# Reading the interface of a minibinder for UPF0311 protein LH20_13450

The starting design is a 64-residue minibinder that rests its first and third helices against the target, UPF0311 protein LH20_13450. All structures and binding effects here are computed rather than measured, and may be mistaken.

Target sequence: MEEPRFRFLCSYRATFTEPQQMVGKAHFGRRMIAALTGGEVEGDRLRGRVMPSGGDWATIDDNDTLRLDARITMETHDGALIYVSYRGILRPLSAAHKHARNGGPQTPEEKAEVYFRTTPMFETGDERYAWLNDIVAVGLGASIGGAVRYDVFELL

Starting binder: SEENFNPGLMLYILEMFLDRRLRLGKITKAEQKEKAAMFKKQTPEQQAEAVDGVVEVGRAERAQ

Here is the predicted structure of the unmutated complex.
């Protein structure tokens, strides 16, 4: 069986308004909305900023799991706009929250305790970055007080 | 620090664990409502301790 291969695409950090918008319990769990205020994108193939728009329309179930449903815009250093949408899973939410409450970077033990993975999809009309329209990627996430950080890898 | 404290998210985590306990028959609806109301009146330190407490109970119950 062939193993999948990945190539680093970029890292990005996004900040969001606090407190989040606590919509409350509905039919599948509790809705929590995190509105973005900005951020940075770093990488050889993709760098720039996260625009102060969009957000994550997350749900939280009774099984210690946060499910992400996010839509953001990146602006590259050379002025292209890229729409990024992603779903994901963060669990156990209680552990991730406790790590974030303590502040600072996660230790290797804390990082191993939390599963935080996303599946970003990209859309852009800019020819310099149109190759993003045709890739499948994964993100490795981390929460750091008031912000999230992702390392993003292209599936080859 | 106070900047790392998020009482809304803490309440969600508390209620998430209480929802599971309610579904499993470990608490009643009245008990759940009372715990959530008490949580809202607590200091930030008491709220963090309350969340940590329900998390520990939930982990112990899943380990059995």

Helix 1 lies across the target's strands, an acidic loop and the helix carrying target H97. Helix 3 and the binder's N-terminal loop add contacts alongside. Each variant is built on the working design, the best so far, and residues are the binder's unless marked as the target's.

## The two contacting helices

F17 rests against target D64, and D52 forms a salt bridge with target R101. Is the F17W/D52I variant predicted to bind more strongly than the starting design? No, more weakly. It finds no reliable placement on the target. The bulkier ring or the lost charge could be responsible.

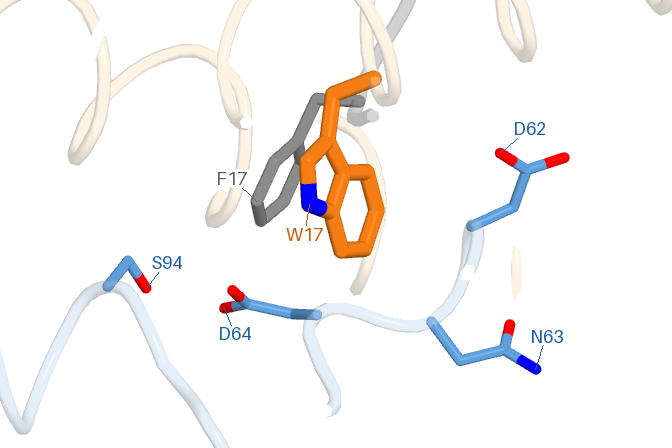
F17W near target D62, N63, D64 and S94, with the old side chain gray, the new one orange and target residues blue. Throughout, dashed lines are the polar contacts of just the one model drawn; the text goes by what most predictions agree on, which may be fewer bonds.

Y12 nestles among target M22, G24, R30, R31, M32 and I60 and hydrogen-bonds to the backbone of target V23, G24 and R31. M16 lies against target D61, D62 and D64. Should we keep or toss Y12F/M16Q? Toss it, as predicted binding worsens. The binding position becomes uncertain. Losing the tyrosine hydroxyl is a plausible cause, though the glutamine may contribute.

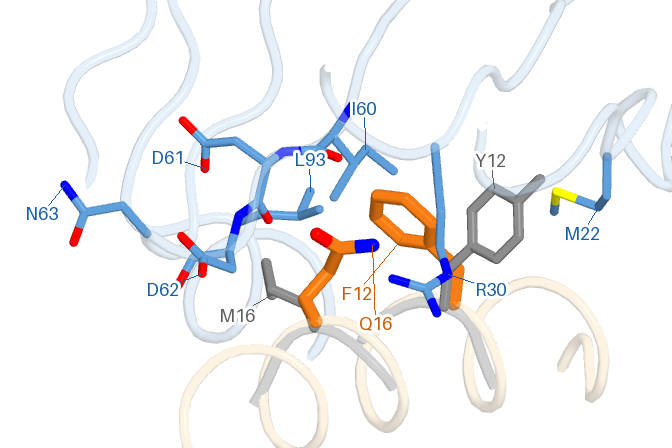
Y12F/M16Q laid onto the earlier design's pose, with target M22, R30, I60, D61, D62, N63 and L93.

R23, on helix 1, makes a salt bridge with target D62. True or false: R23H would outperform the working design? False, the two are predicted to tie. Histidine holds no lasting contact, and D19 now sits near the like charge of target D62, so this bridge seems dispensable.

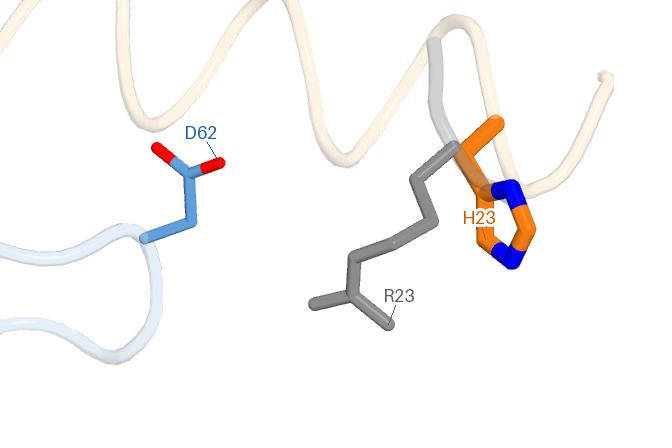
R23H beside target D62.

L9, early in helix 1, touches target M32 and H97. Does L9I improve modelled binding? No, it is roughly neutral. Isoleucine keeps both partners and adds target L93, while D19 again approaches target D62. This patch appears to accept similarly sized hydrophobic side chains.

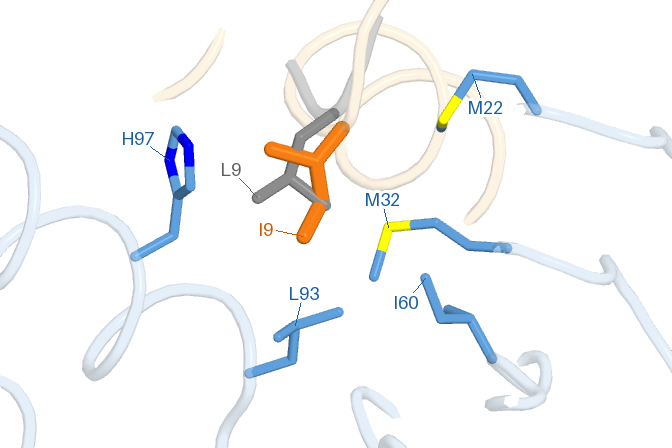
L9I among target M22, M32, I60, L93 and H97.

## From the outer surface to the centre

A30 sits on helix 2 with no stable target contact. Is the A30E variant expected to be a stronger binder? No, an equivalent one. Glutamate finds no partner either, probably because it is too far away.

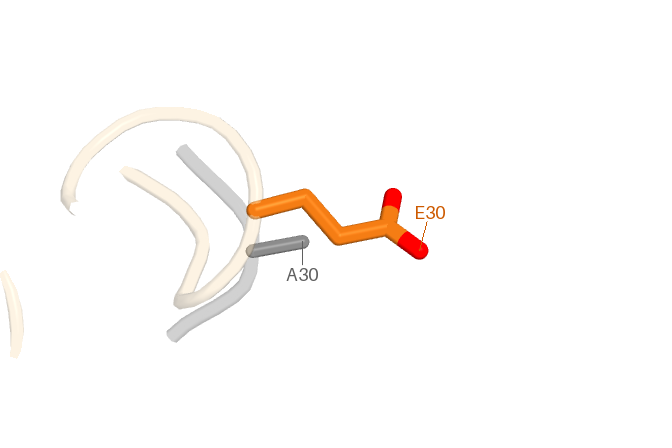
A30E, with no target residue near enough to draw.

R20, on helix 1, only grazes target D62. Is R20Y one to keep or toss? Toss it, since computed binding worsens. The variant has no dependable pose. A flexible, positive side chain may suit the acidic loop better than a rigid ring does.

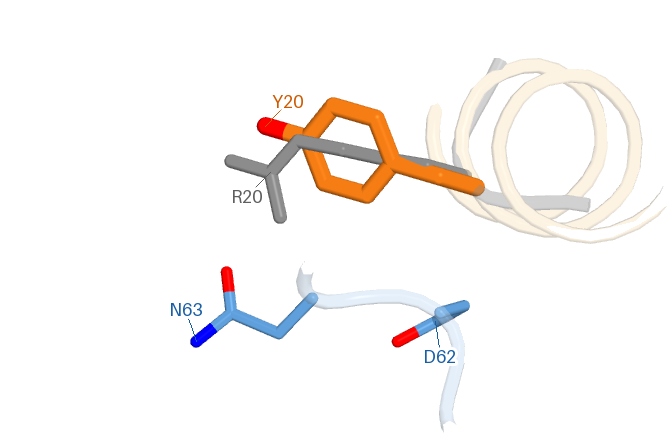
R20Y laid onto the earlier design's pose, beside target D62 and N63.

N6, in the N-terminal loop, hydrogen-bonds to target Q20. Is it true that N6A would outbind the working design? No, the prediction is a tie. Alanine loses the contact, suggesting that this bond offers little over bonding to water.

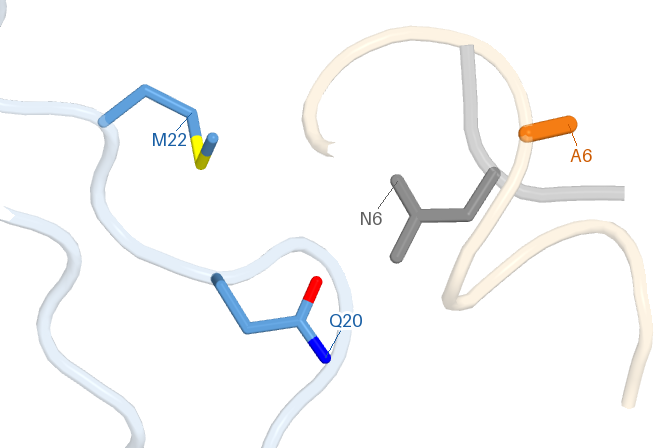
N6A near target Q20 and M22.

I13, on helix 1, fits against target L93, S94 and H97. Does I13Y improve predicted binding? No, it makes it worse. No clear docking emerges, perhaps because the long aromatic side chain cannot fit where isoleucine does.

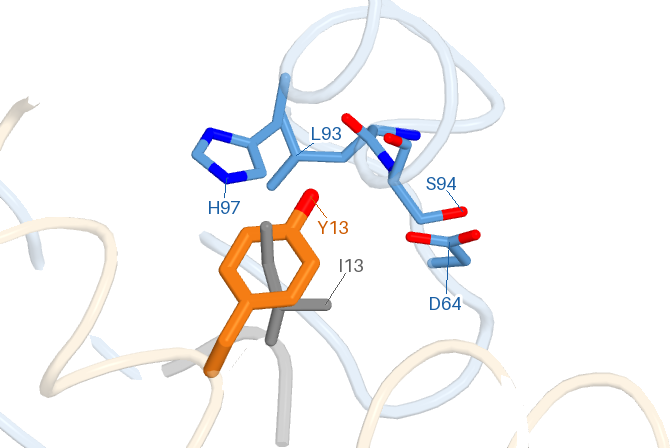
I13Y with target D64, L93, S94 and H97.

## Helix 3 and the middle of helix 1

D52, on helix 3, pairs with target R101. Is the D52T variant a stronger binder in the model? No, a weaker one. Its placement is unresolved, but threonine cannot form a salt bridge, so the negative charge probably matters.

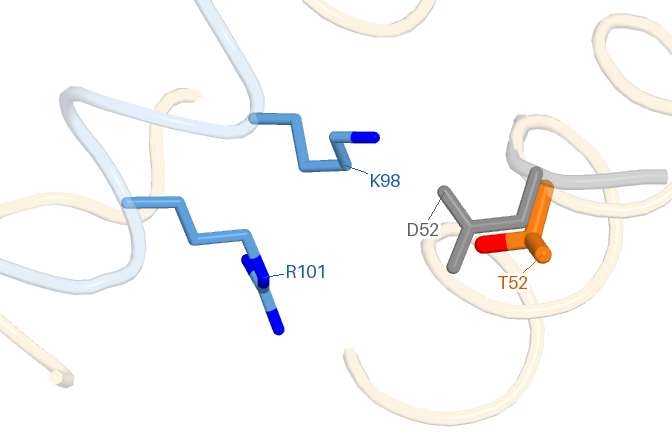
D52T near target K98 and R101.

M16 leans on target D61, D62 and D64, while G53, on helix 3, has no regular partner. Do we keep or toss M16A/G53Q? Keep it: predicted binding improves, and this becomes the working design. A16 just brushes target R30, D61 and D62, and Q53 holds no contact, so the contacts do not explain the gain. Replacing glycine may steady helix 3, but this pair cannot show which change helps.

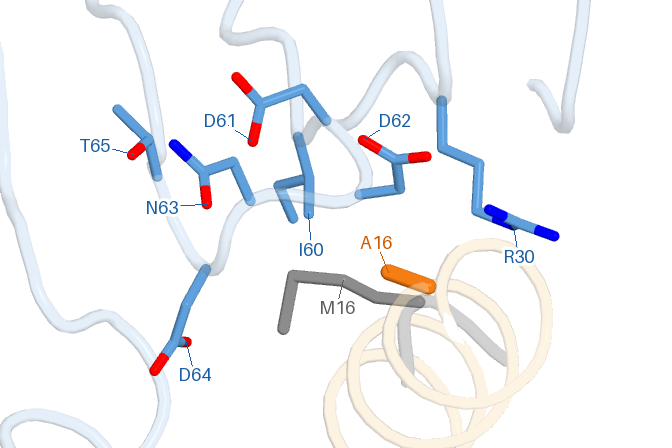
M16A with target R30 and the target stretch from I60 to T65.

A16 now skims the target's acidic loop, and A48, on helix 3, touches target R101. True or false: A16W/A48Y would beat the working design? False, it is predicted to bind far worse. The binder has no well-defined pose. One or both large rings probably lack room.

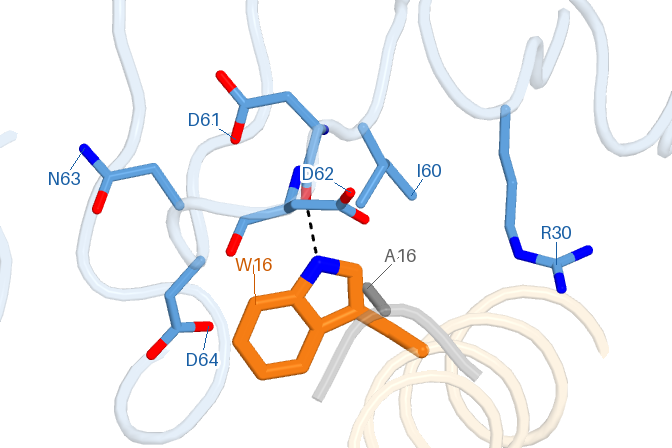
A16W with target R30, I60, D61, D62, N63 and D64.

## The N-terminal loop and helix 1

E3, in the N-terminal loop, makes no sustained target contact. Does E3Q improve computed binding? Yes, and the change is carried forward. Q3 lightly touches target R101 and N102, N4 gains a backbone-to-backbone hydrogen bond with target R101, and F5 settles against that same arginine. The benefit seems to come from how the whole loop sits.

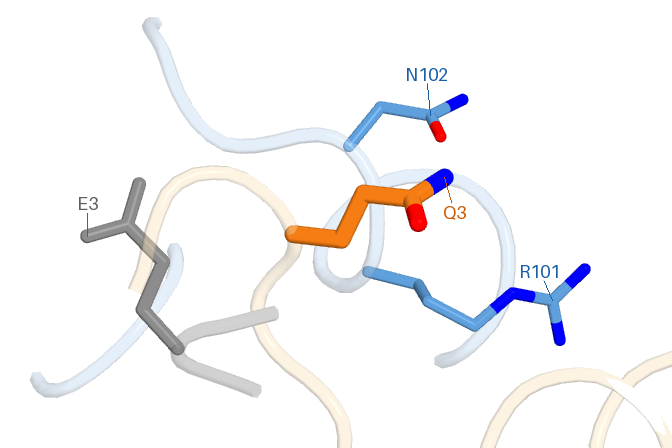
E3Q near target R101 and N102, with the old binder laid onto the new pose.

R21, on helix 1, also lacks a steady partner. Is the R21Q variant predicted to be a stronger binder? Yes, far stronger, and it becomes the working design. Q21 has no stable contact either, but the interface shifts. The F5 backbone hydrogen-bonds to target H97, R20 hydrogen-bonds to target N63, and D52 meets target K98. Meanwhile N4, E15 and F17 lose their packing against target R101, R30 and D64, respectively. The effect looks indirect, perhaps a reseating of the binder.

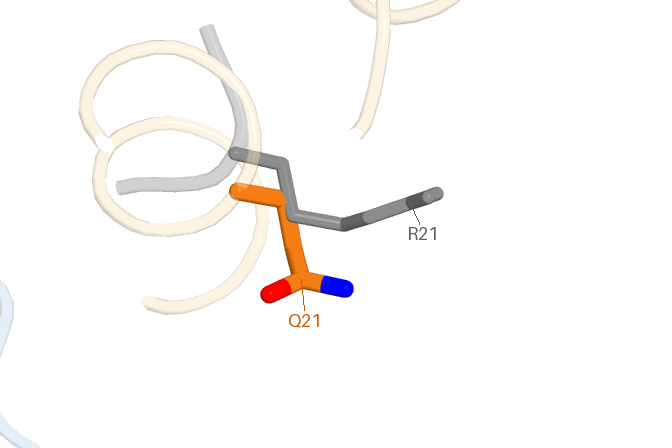
R21Q, with no target residue close enough to show.

A16 sits at the fringe of target R30, I60, D61 and D62. Keep or toss A16M? Either would do, as predicted binding is about the same, and alanine stays. Methionine presses against target I60, D62 and D64. E15 regains its packing with target R30 and R62 meets target P92, while V54 leaves target S94. The tie hints that G53Q drove the earlier paired gain, although the design has since changed.

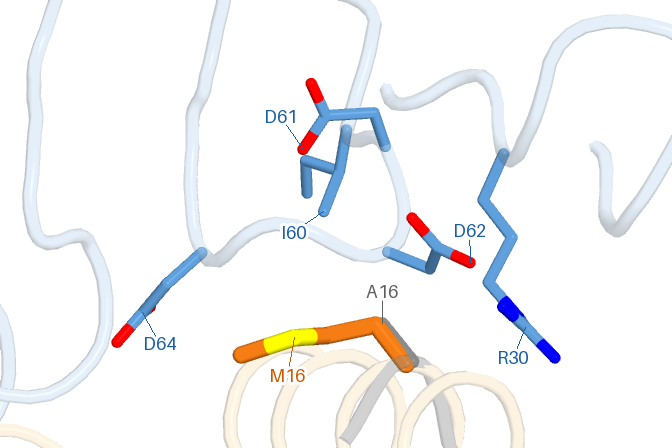
A16M with target R30, I60, D61, D62 and D64.

## Polar and nonpolar contacts across the interface

Y12 still bonds to the target backbone, and D52 touches target K98 while bridging to target R101. Would Y12F/D52Q outperform the working design? No, its predicted binding falls far short. F12 remains in its site but loses the hydrogen bonds and its contact with target R31 and M32. Q52 trades the salt bridge for a hydrogen bond to target K98. V51 gains contact with target S94, but N4 and F5 lose their backbone bonds. These polar losses likely explain the drop, though neither change can be blamed alone.

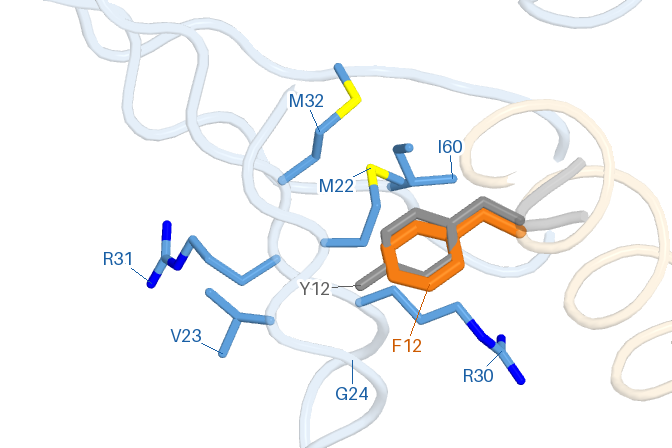
Y12F among target M22, V23, G24, R30, R31, M32 and I60.

N4 bonds to the backbone of target R101 and touches target G145, while R20 lies on target D62 and bonds to target N63. Does N4D/R20I improve expected binding? No, it makes it far worse. No trustworthy pose remains. As with R20Y, taking arginine from beside the acidic loop may hurt, but the new charge at position 4 could too.

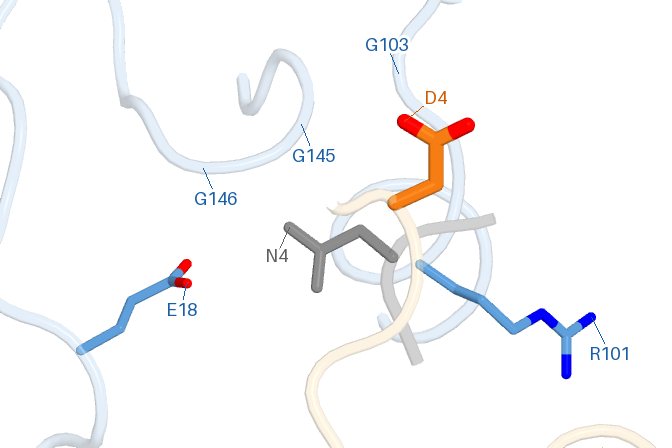
N4D with target E18, R101, G103, G145 and G146.

L9 rests on target M32 and H97, and A16 grazes target R30, I60, D61 and D62. Is the L9M/A16M variant a stronger binder? No, it is predicted to be equivalent, and the working design stands. M9 adds target L93, and M16 reaches target I60, D62 and D64. E15 gains packing with target R30, while N4 and V54 part from target G145 and S94, respectively. Both changed positions seem tolerant of methionine.

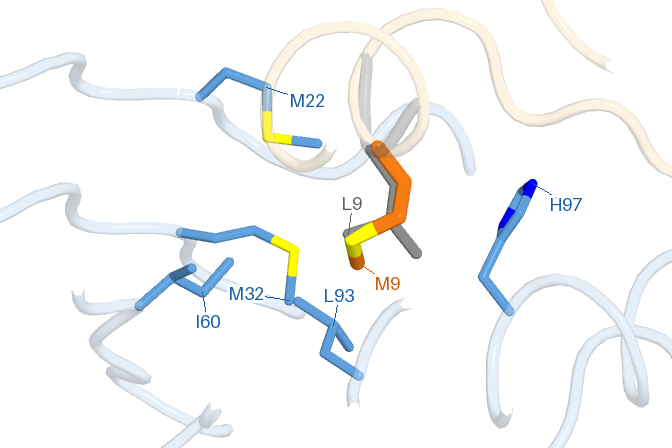
L9M among target M22, M32, I60, L93 and H97.

## The interface as a whole

The best design is E3Q/M16A/R21Q/G53Q. It is predicted to bind far better than the start, with a confidently modelled interface.

Final binder: SEQNFNPGLMLYILEAFLDRQLRLGKITKAEQKEKAAMFKKQTPEQQAEAVDQVVEVGRAERAQ

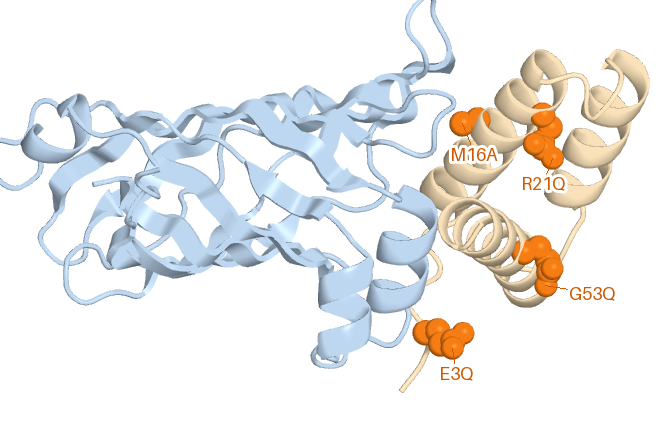
The final complex, with the target pale blue, the binder pale orange and side chains that differ from the start as orange spheres.

The predictions favor tyrosine at binder position 12 to bond with the target backbone, a compact hydrophobic residue at 13, arginine at 20 beside the acidic loop, and aspartate at 52 facing target R101. The case for Y12 rests on its contacts and on paired changes. E15 and D19 supply salt bridges to target R30, though neither is varied.

Around this core, the predictions favor glutamine over the original charged residues at 3 and 21, with the N-terminal loop lying along target H97, R101 and N102. Glutamine at 53 may help too. Position 9 accepts leucine, isoleucine or methionine, position 16 accepts alanine or methionine, and positions 6, 23 and 30 tolerate the changes tried. The predictions argue against a large ring at 13, large rings at 16 and 48 together, and giving up the hydroxyl at 12 or the charges at 20 and 52.